Client: What are we starting from, and how does it sit?

Consultant: The target is a DUF1491 family protein from Alphaproteobacteria: MSAFIHKKGDPDAGAIFLELESDRDSVQLLHRRFDFDENEIWECLNKGEPQPAYIISEQIEREITSDPDCWVISVQDKQARNIFKLSSEV

The starting design is a 68-residue minibinder: HEGPAARRVRVRALRRRLKIIESYLRIVATLMRIQAENGPNERHARIVTETRATLRVRRAEVLAQLAQ

Structure prediction before any mutation:
Amino acid sequence: MSAFIHKKGDPDAGAIFLELESDRDSVQLLHRRFDFDENEIWECLNKGEPQPAYIISEQIEREITSDPDCWVISVQDKQARNIFKLSSEV
Amino acid sequence: HEGPAARRVRVRALRRRLKIIESYLRIVATLMRIQAENGPNERHARIVTETRATLRVRRAEVLAQLAQ
């Protein structure tokens, strides 16, 4: 498992986009937001289907254009785990 | 002079901001742990360290405002 910051965001105002890569042809894009009750939500933006890396990269560029303050974090994990959600579930 | 209703609104907003700051601090802590396990990247380590410092300052500011 590895993780790196693809794009730095604003530390207390930016959305988080999480790129989960289990394989070059199997990438998911997640979006972290807070709901009305202040619960942390991780939504899958690619309709729940893994996509090739180049398709997800194009979507990420669109998200950055729309929200320049966002964070983009890339995780490479064969099990495609959301390492940030594992922490919040304990 | 701030009234009770206005104080409740301000405190709720500050507590929400504090919750968001603390969620980012948890994300930064996770990134630092993974960096230690995978070997440091100089650029990545600098970004994470600067982000933690900024978040700690903003948390201290919110806590100070809550104490008012």

Two binder helices meet the target. On the first, Y24, I27 and L31 lie against a nonpolar patch that includes the target's I5, I16, W71, I73 and F84. The second runs past target residues F4, I5, K8 and the D10–D12 loop. All structures and outcomes here are computed predictions, not measurements.

Client: What does the candidate R16Y do?

Consultant: Binder R16, on the first helix, forms a salt bridge with target E38. The substitution is predicted to be harmless. Tyrosine lies against the target's F34 and E38, so packing may make up for the lost charge pair.

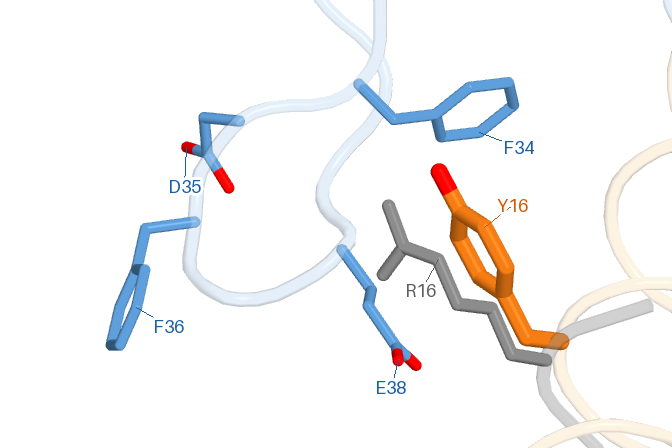
R16Y near target F34 and E38, with the old side chain gray, the new one orange and target residues blue. Throughout, dashed lines are the polar contacts of just the one model drawn; the description keeps to bonds found in a majority of the models.

Client: And I27F/I47G?

Consultant: Binder I27 rests on target F84, and I47, on the second helix, on target K8. This candidate is expected to be a weaker binder. Phenylalanine also reaches target I16, but glycine hardly meets the target, and binder H44 leaves target I5. Either added bulk or the missing side chain could be responsible.

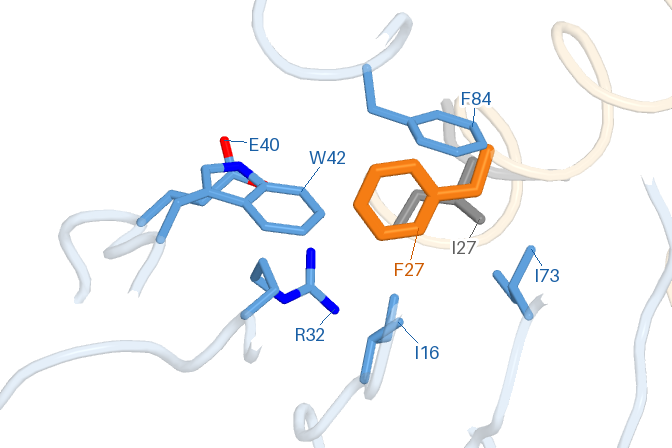
I27F beside target I16, I73 and F84.

Client: How about I20R/R43W?

Consultant: Binder I20 leans on target F34, while R43 has no lasting contact. The pair comes out level in the prediction. Arginine still meets F34, probably through its hydrocarbon stem, and tryptophan only grazes target I5.

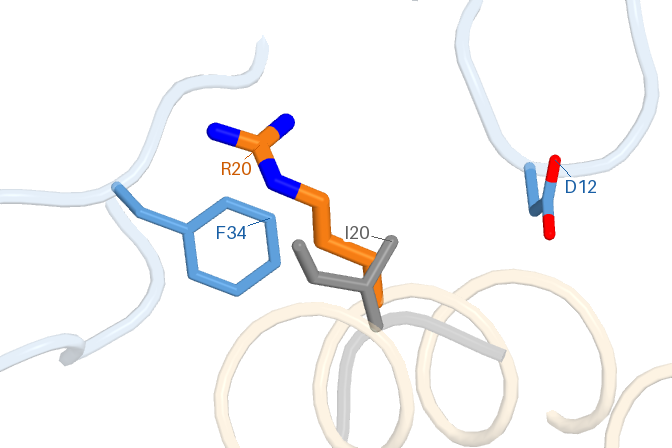
I20R with target D12 and F34.

Client: What happens with R17Y/I27L?

Consultant: These replace the binder's salt bridge to target D12 and its isoleucine against target F84. The candidate is predicted to bind about as well as the incumbent, our best design so far. Tyrosine hydrogen-bonds to D12, and leucine touches target I16 and F84, plausibly a fair substitute of the same size.

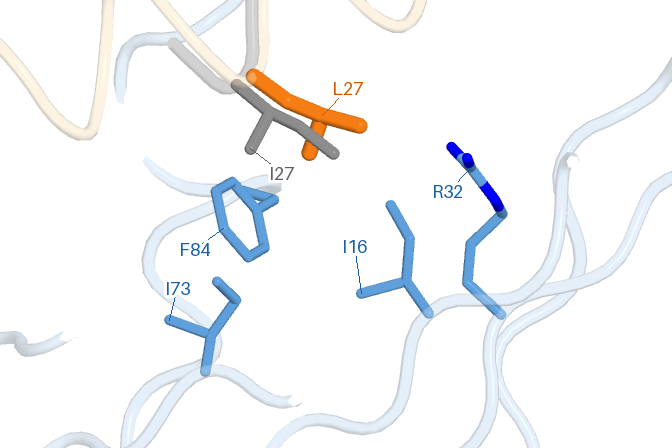
I27L among target I16, I73 and F84.

Client: And R58K?

Consultant: Binder R58, on the second helix, pairs with both D10 and D12 of the target. The score shows no real difference. Lysine keeps the D12 bridge and touches target P11, suggesting that the D10 bridge is dispensable.

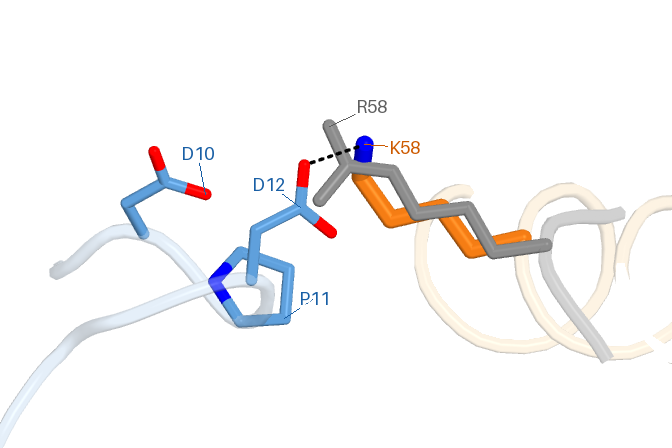
R58K beside target D10, P11 and D12.

Client: What about I27F/I47H?

Consultant: Again the old isoleucines touch target F84 and K8. This candidate comes out behind in the prediction. Phenylalanine adds target I16, histidine meets target I5 and K8, and binder H44 loses I5. Since position 47 keeps contact this time, suspicion falls on the bulky F27, though it is never tested alone.

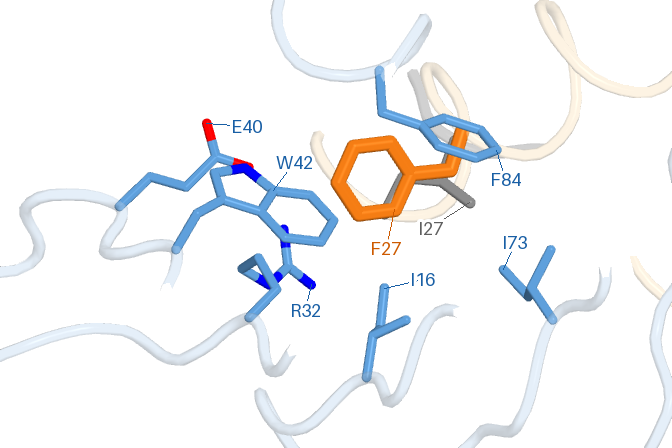
I27F with target I16, R32 and F84.

Client: How does L31Q/N38G fare?

Consultant: Binder L31 nestles among target I5, I73 and F84, and N38, in the binder's loop, hydrogen-bonds to the backbone of target M1. The pair is predicted to be very harmful. No reliable bound arrangement emerges, so new contacts are unknown. A polar amide in that greasy patch is a likely cause, but glycine may also loosen the loop.

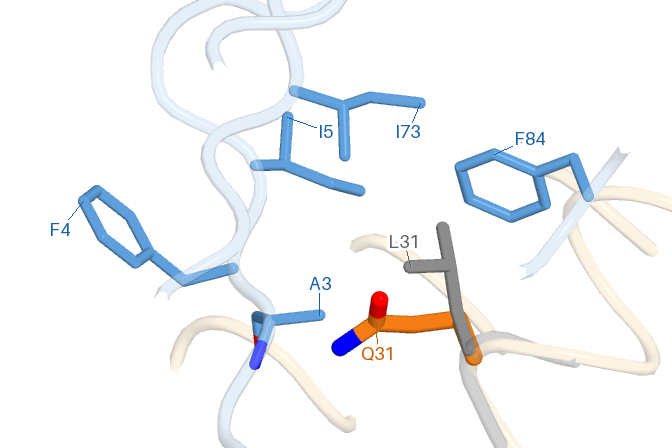
L31Q, laid onto the earlier design's pose, near target I5, I73 and F84.

Client: And S23Y/L55Y?

Consultant: Binder S23 hydrogen-bonds to target R32, and L55 sits on target P11. Predicted binding is about unchanged. Y23 lies on R32 and hydrogen-bonds to target E40, while Y55 bonds to the P11 backbone and reaches target W71. Binder I20 and L31 lose target F34 and F84 respectively, which may cancel the gains.

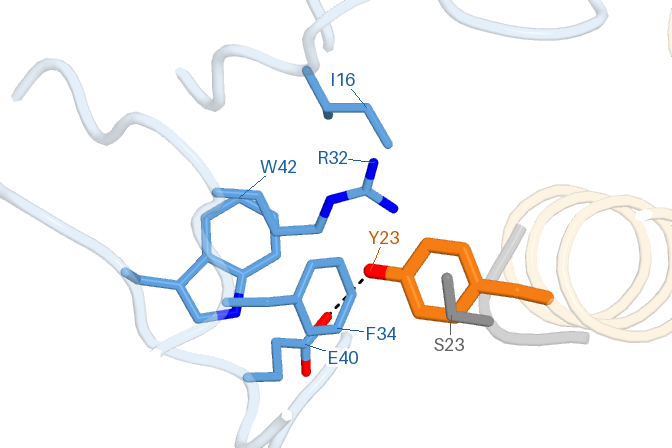
S23Y near target R32, F34 and E40.

Client: What does H44I do?

Consultant: Binder H44 touches target F4 and I5 and hydrogen-bonds to the I5 backbone. Replacing it is predicted to be harmless. Isoleucine keeps only F4, but binder R43 takes over the backbone bond, perhaps compensating.

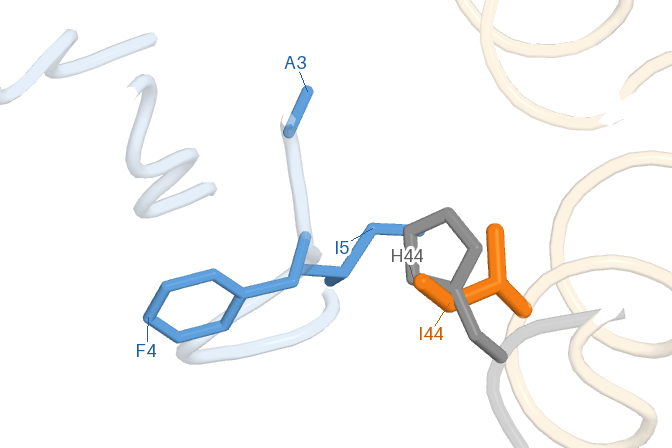
H44I beside target A3, F4 and I5.

Client: And I34K?

Consultant: Binder I34, late in the first helix, contacts target S2, A3 and I83. The candidate ties with the incumbent by the score. Lysine lies along target M1 and I83, presumably leaving its charge in water.

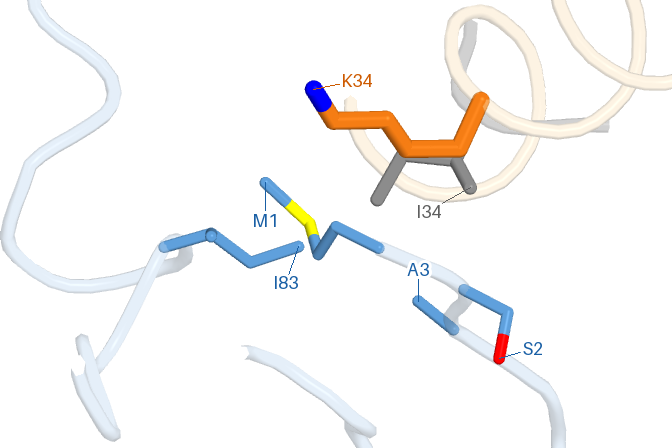
I34K with target M1, S2, A3 and I83.

Client: How about H44F/R58W?

Consultant: These remove the binder's hydrogen bond from H44 to target I5 and its salt bridges to target D10 and D12. The candidate is expected to be an equally strong binder. Phenylalanine covers target F4 and I5, tryptophan covers target P11 and D12, and binder R43 again supplies the backbone bond. Packing seems an adequate replacement for charge at 58.

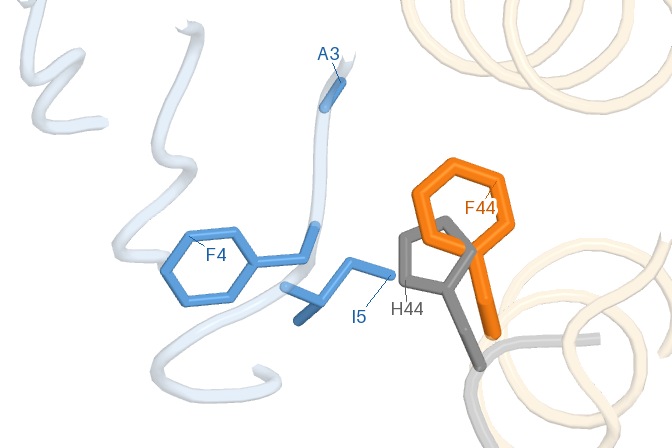
H44F against target F4 and I5.

Client: And H44P/T54V?

Consultant: Binder H44 lies on target F4 and I5, and T54 on target P11. The result is a draw in the prediction. Valine keeps P11, proline makes no lasting contact, and binder V48 picks up I5. The histidine's contacts therefore look optional.

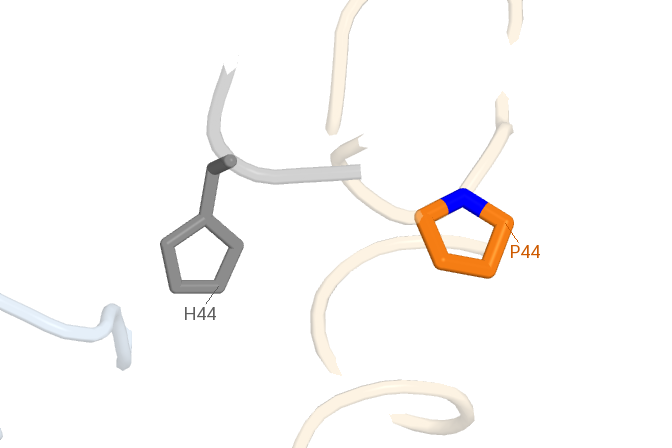
H44P, with the old binder laid onto the new pose and no target residue close enough to draw.

Client: What about S23T/I27V?

Consultant: Binder S23 bonds to target R32, and I27 touches target F84. This candidate is inferior by the score. Threonine meets target F34 in place of the R32 bond, valine keeps F84, and binder L31 loses F84. The shorter valine may underfill the patch, although threonine could share the blame.

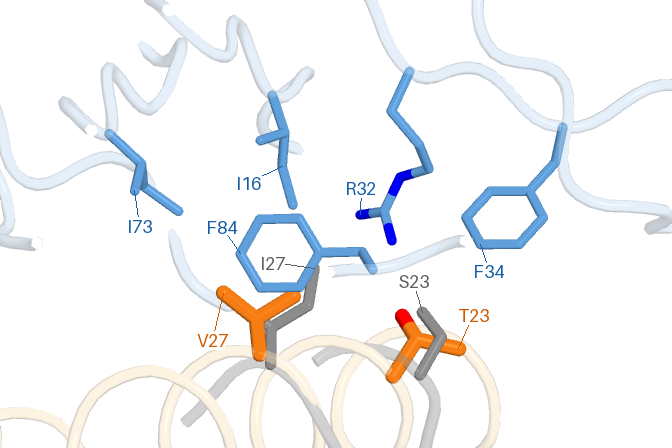
S23T/I27V near target R32, F34 and F84.

Client: And R16Q?

Consultant: Binder R16 is the one paired with target E38. The candidate is predicted to bind much as before. Glutamine still touches E38 without a salt bridge, which agrees with R16Y in suggesting that this charge adds little.

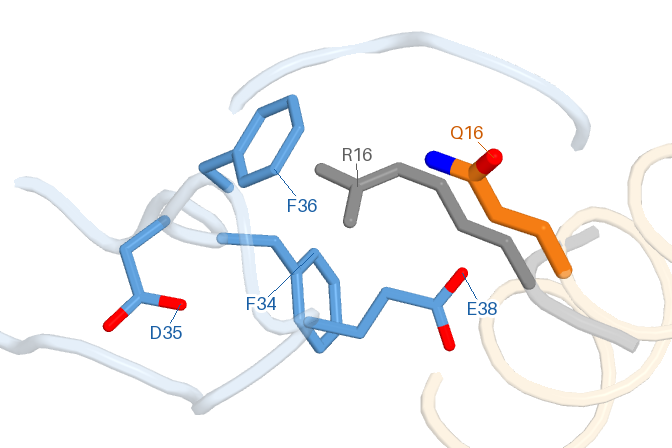
R16Q near target F34, F36 and E38.

Client: How does T30D/L55S do?

Consultant: Binder T30 contacts target I83 and F84, and L55 contacts target P11. The pair is predicted to be harmless. Aspartate keeps F84, and serine only brushes P11. Both positions may be exposed enough to accept polar groups.

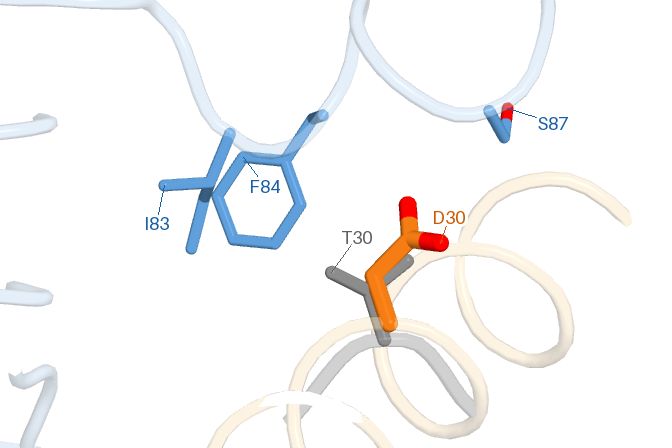
T30D beside target I83, F84 and S87.

Client: And R17K/R46Q?

Consultant: Binder R17 forms a salt bridge with target D12, while R46, on the second helix, has no regular partner. This candidate is expected to be a much stronger binder and becomes the incumbent. Lysine touches D12 without the bridge, and glutamine stays clear of the target. Binder I20 gains D12, I34 gains target M1, and Y24 gains a hydrogen bond to target W71, while H44 loses target I5 and R58 loses target D10. The binder may seat better, but the contacts do not explain so large a gain, and neither substitution can be credited alone.

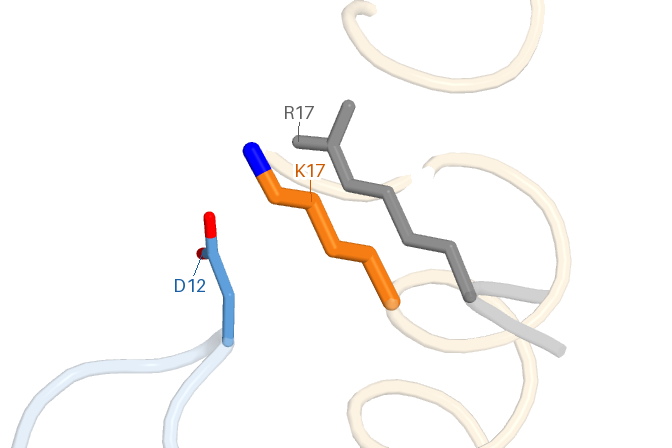
R17K beside target D12.

Client: What does H44Y/V48F do on that background?

Consultant: In the incumbent, binder H44 touches target F4, and V48 touches target I5. The candidate is predicted to bind far worse. Both new rings meet I5 and tyrosine bonds to its backbone, but binder Y24 loses target W71 and I20 loses target D12. Position 44 accepted phenylalanine earlier, so crowding by F48, or by the two rings together, is a plausible cause.

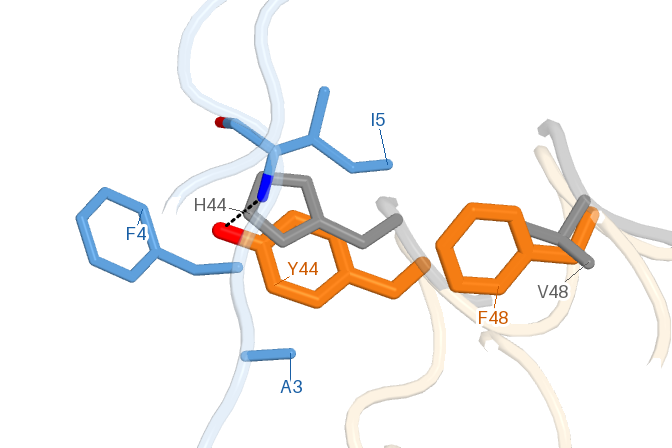
H44Y/V48F near target A3, F4 and I5, with the old binder laid onto the new pose.

Client: And Y24H?

Consultant: Binder Y24 now lies against target A13, I16 and W71, with hydrogen bonds to target R32, W71 and the A13 backbone. The candidate comes out ahead in the prediction and takes over as incumbent. Histidine gives up R32, keeps the other two bonds, and nests among target P11, I16 and W71, while binder I20 gains A13. The smaller ring probably fits more comfortably while still offering polar atoms.

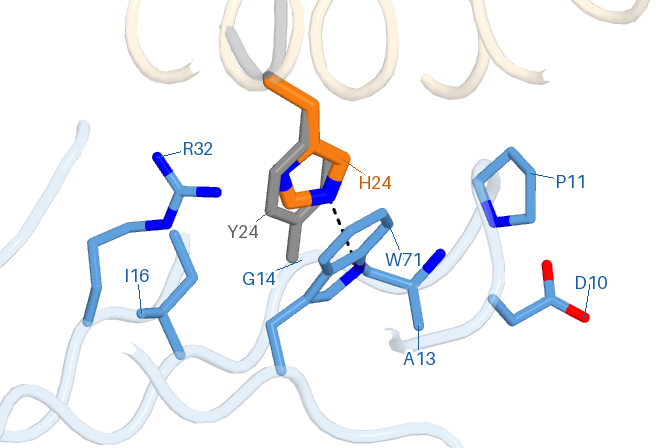
Y24H among target P11, A13, I16, R32 and W71.

Client: What about R26K/Q35M?

Consultant: Binder R26 has no persistent contact, and Q35 hydrogen-bonds to the backbone of target A3. The pair is neither superior nor inferior by the score, so it is not kept. Lysine stays free and methionine rests on target F4, apparently an even trade for the bond.

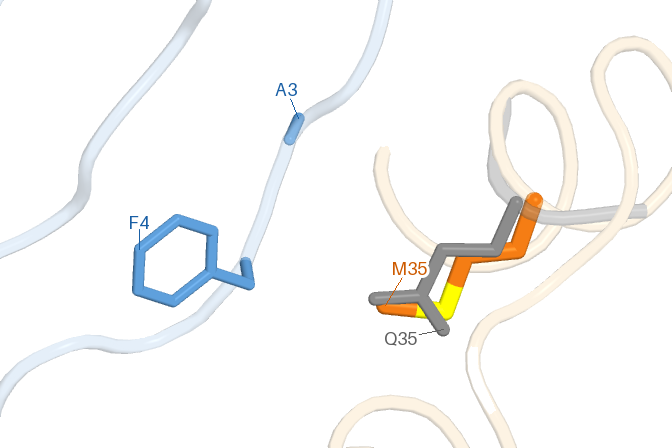
Q35M beside target A3 and F4.

Client: Which design is best overall?

Consultant: The one carrying R17K/Y24H/R46Q, which is predicted to bind far better than the start, with a confidently modelled interface: HEGPAARRVRVRALRRKLKIIESHLRIVATLMRIQAENGPNERHAQIVTETRATLRVRRAEVLAQLAQ

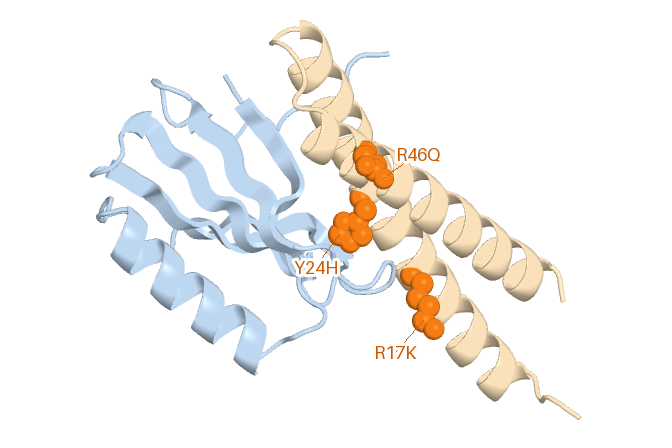
The whole final complex, target pale blue and binder pale orange, with side chains that differ from the start as orange spheres.

Client: So what does this target want from a binder?

Consultant: The predictions favor a closely fitted nonpolar center. At binder position 24, they prefer histidine to tyrosine, set against target P11, I16 and W71 and hydrogen-bonded to W71 and the A13 backbone. They favor isoleucine or leucine at 27 against target F84, leucine at 31 against target A3, I5 and F84, and keeping I47 and V48 over target I5. K17 and Q46 are favored as a pair.

Binder positions 16, 30, 34, 44, 55 and 58 look tolerant, and no salt bridge that was removed appears essential. The things to avoid are phenylalanine or valine at 27, a polar residue at 31, and large rings at 44 and 48 together, though each warning rests on paired substitutions. Extra contacts alone do not raise predicted binding, and they seem most costly when they disturb the fit around binder position 24.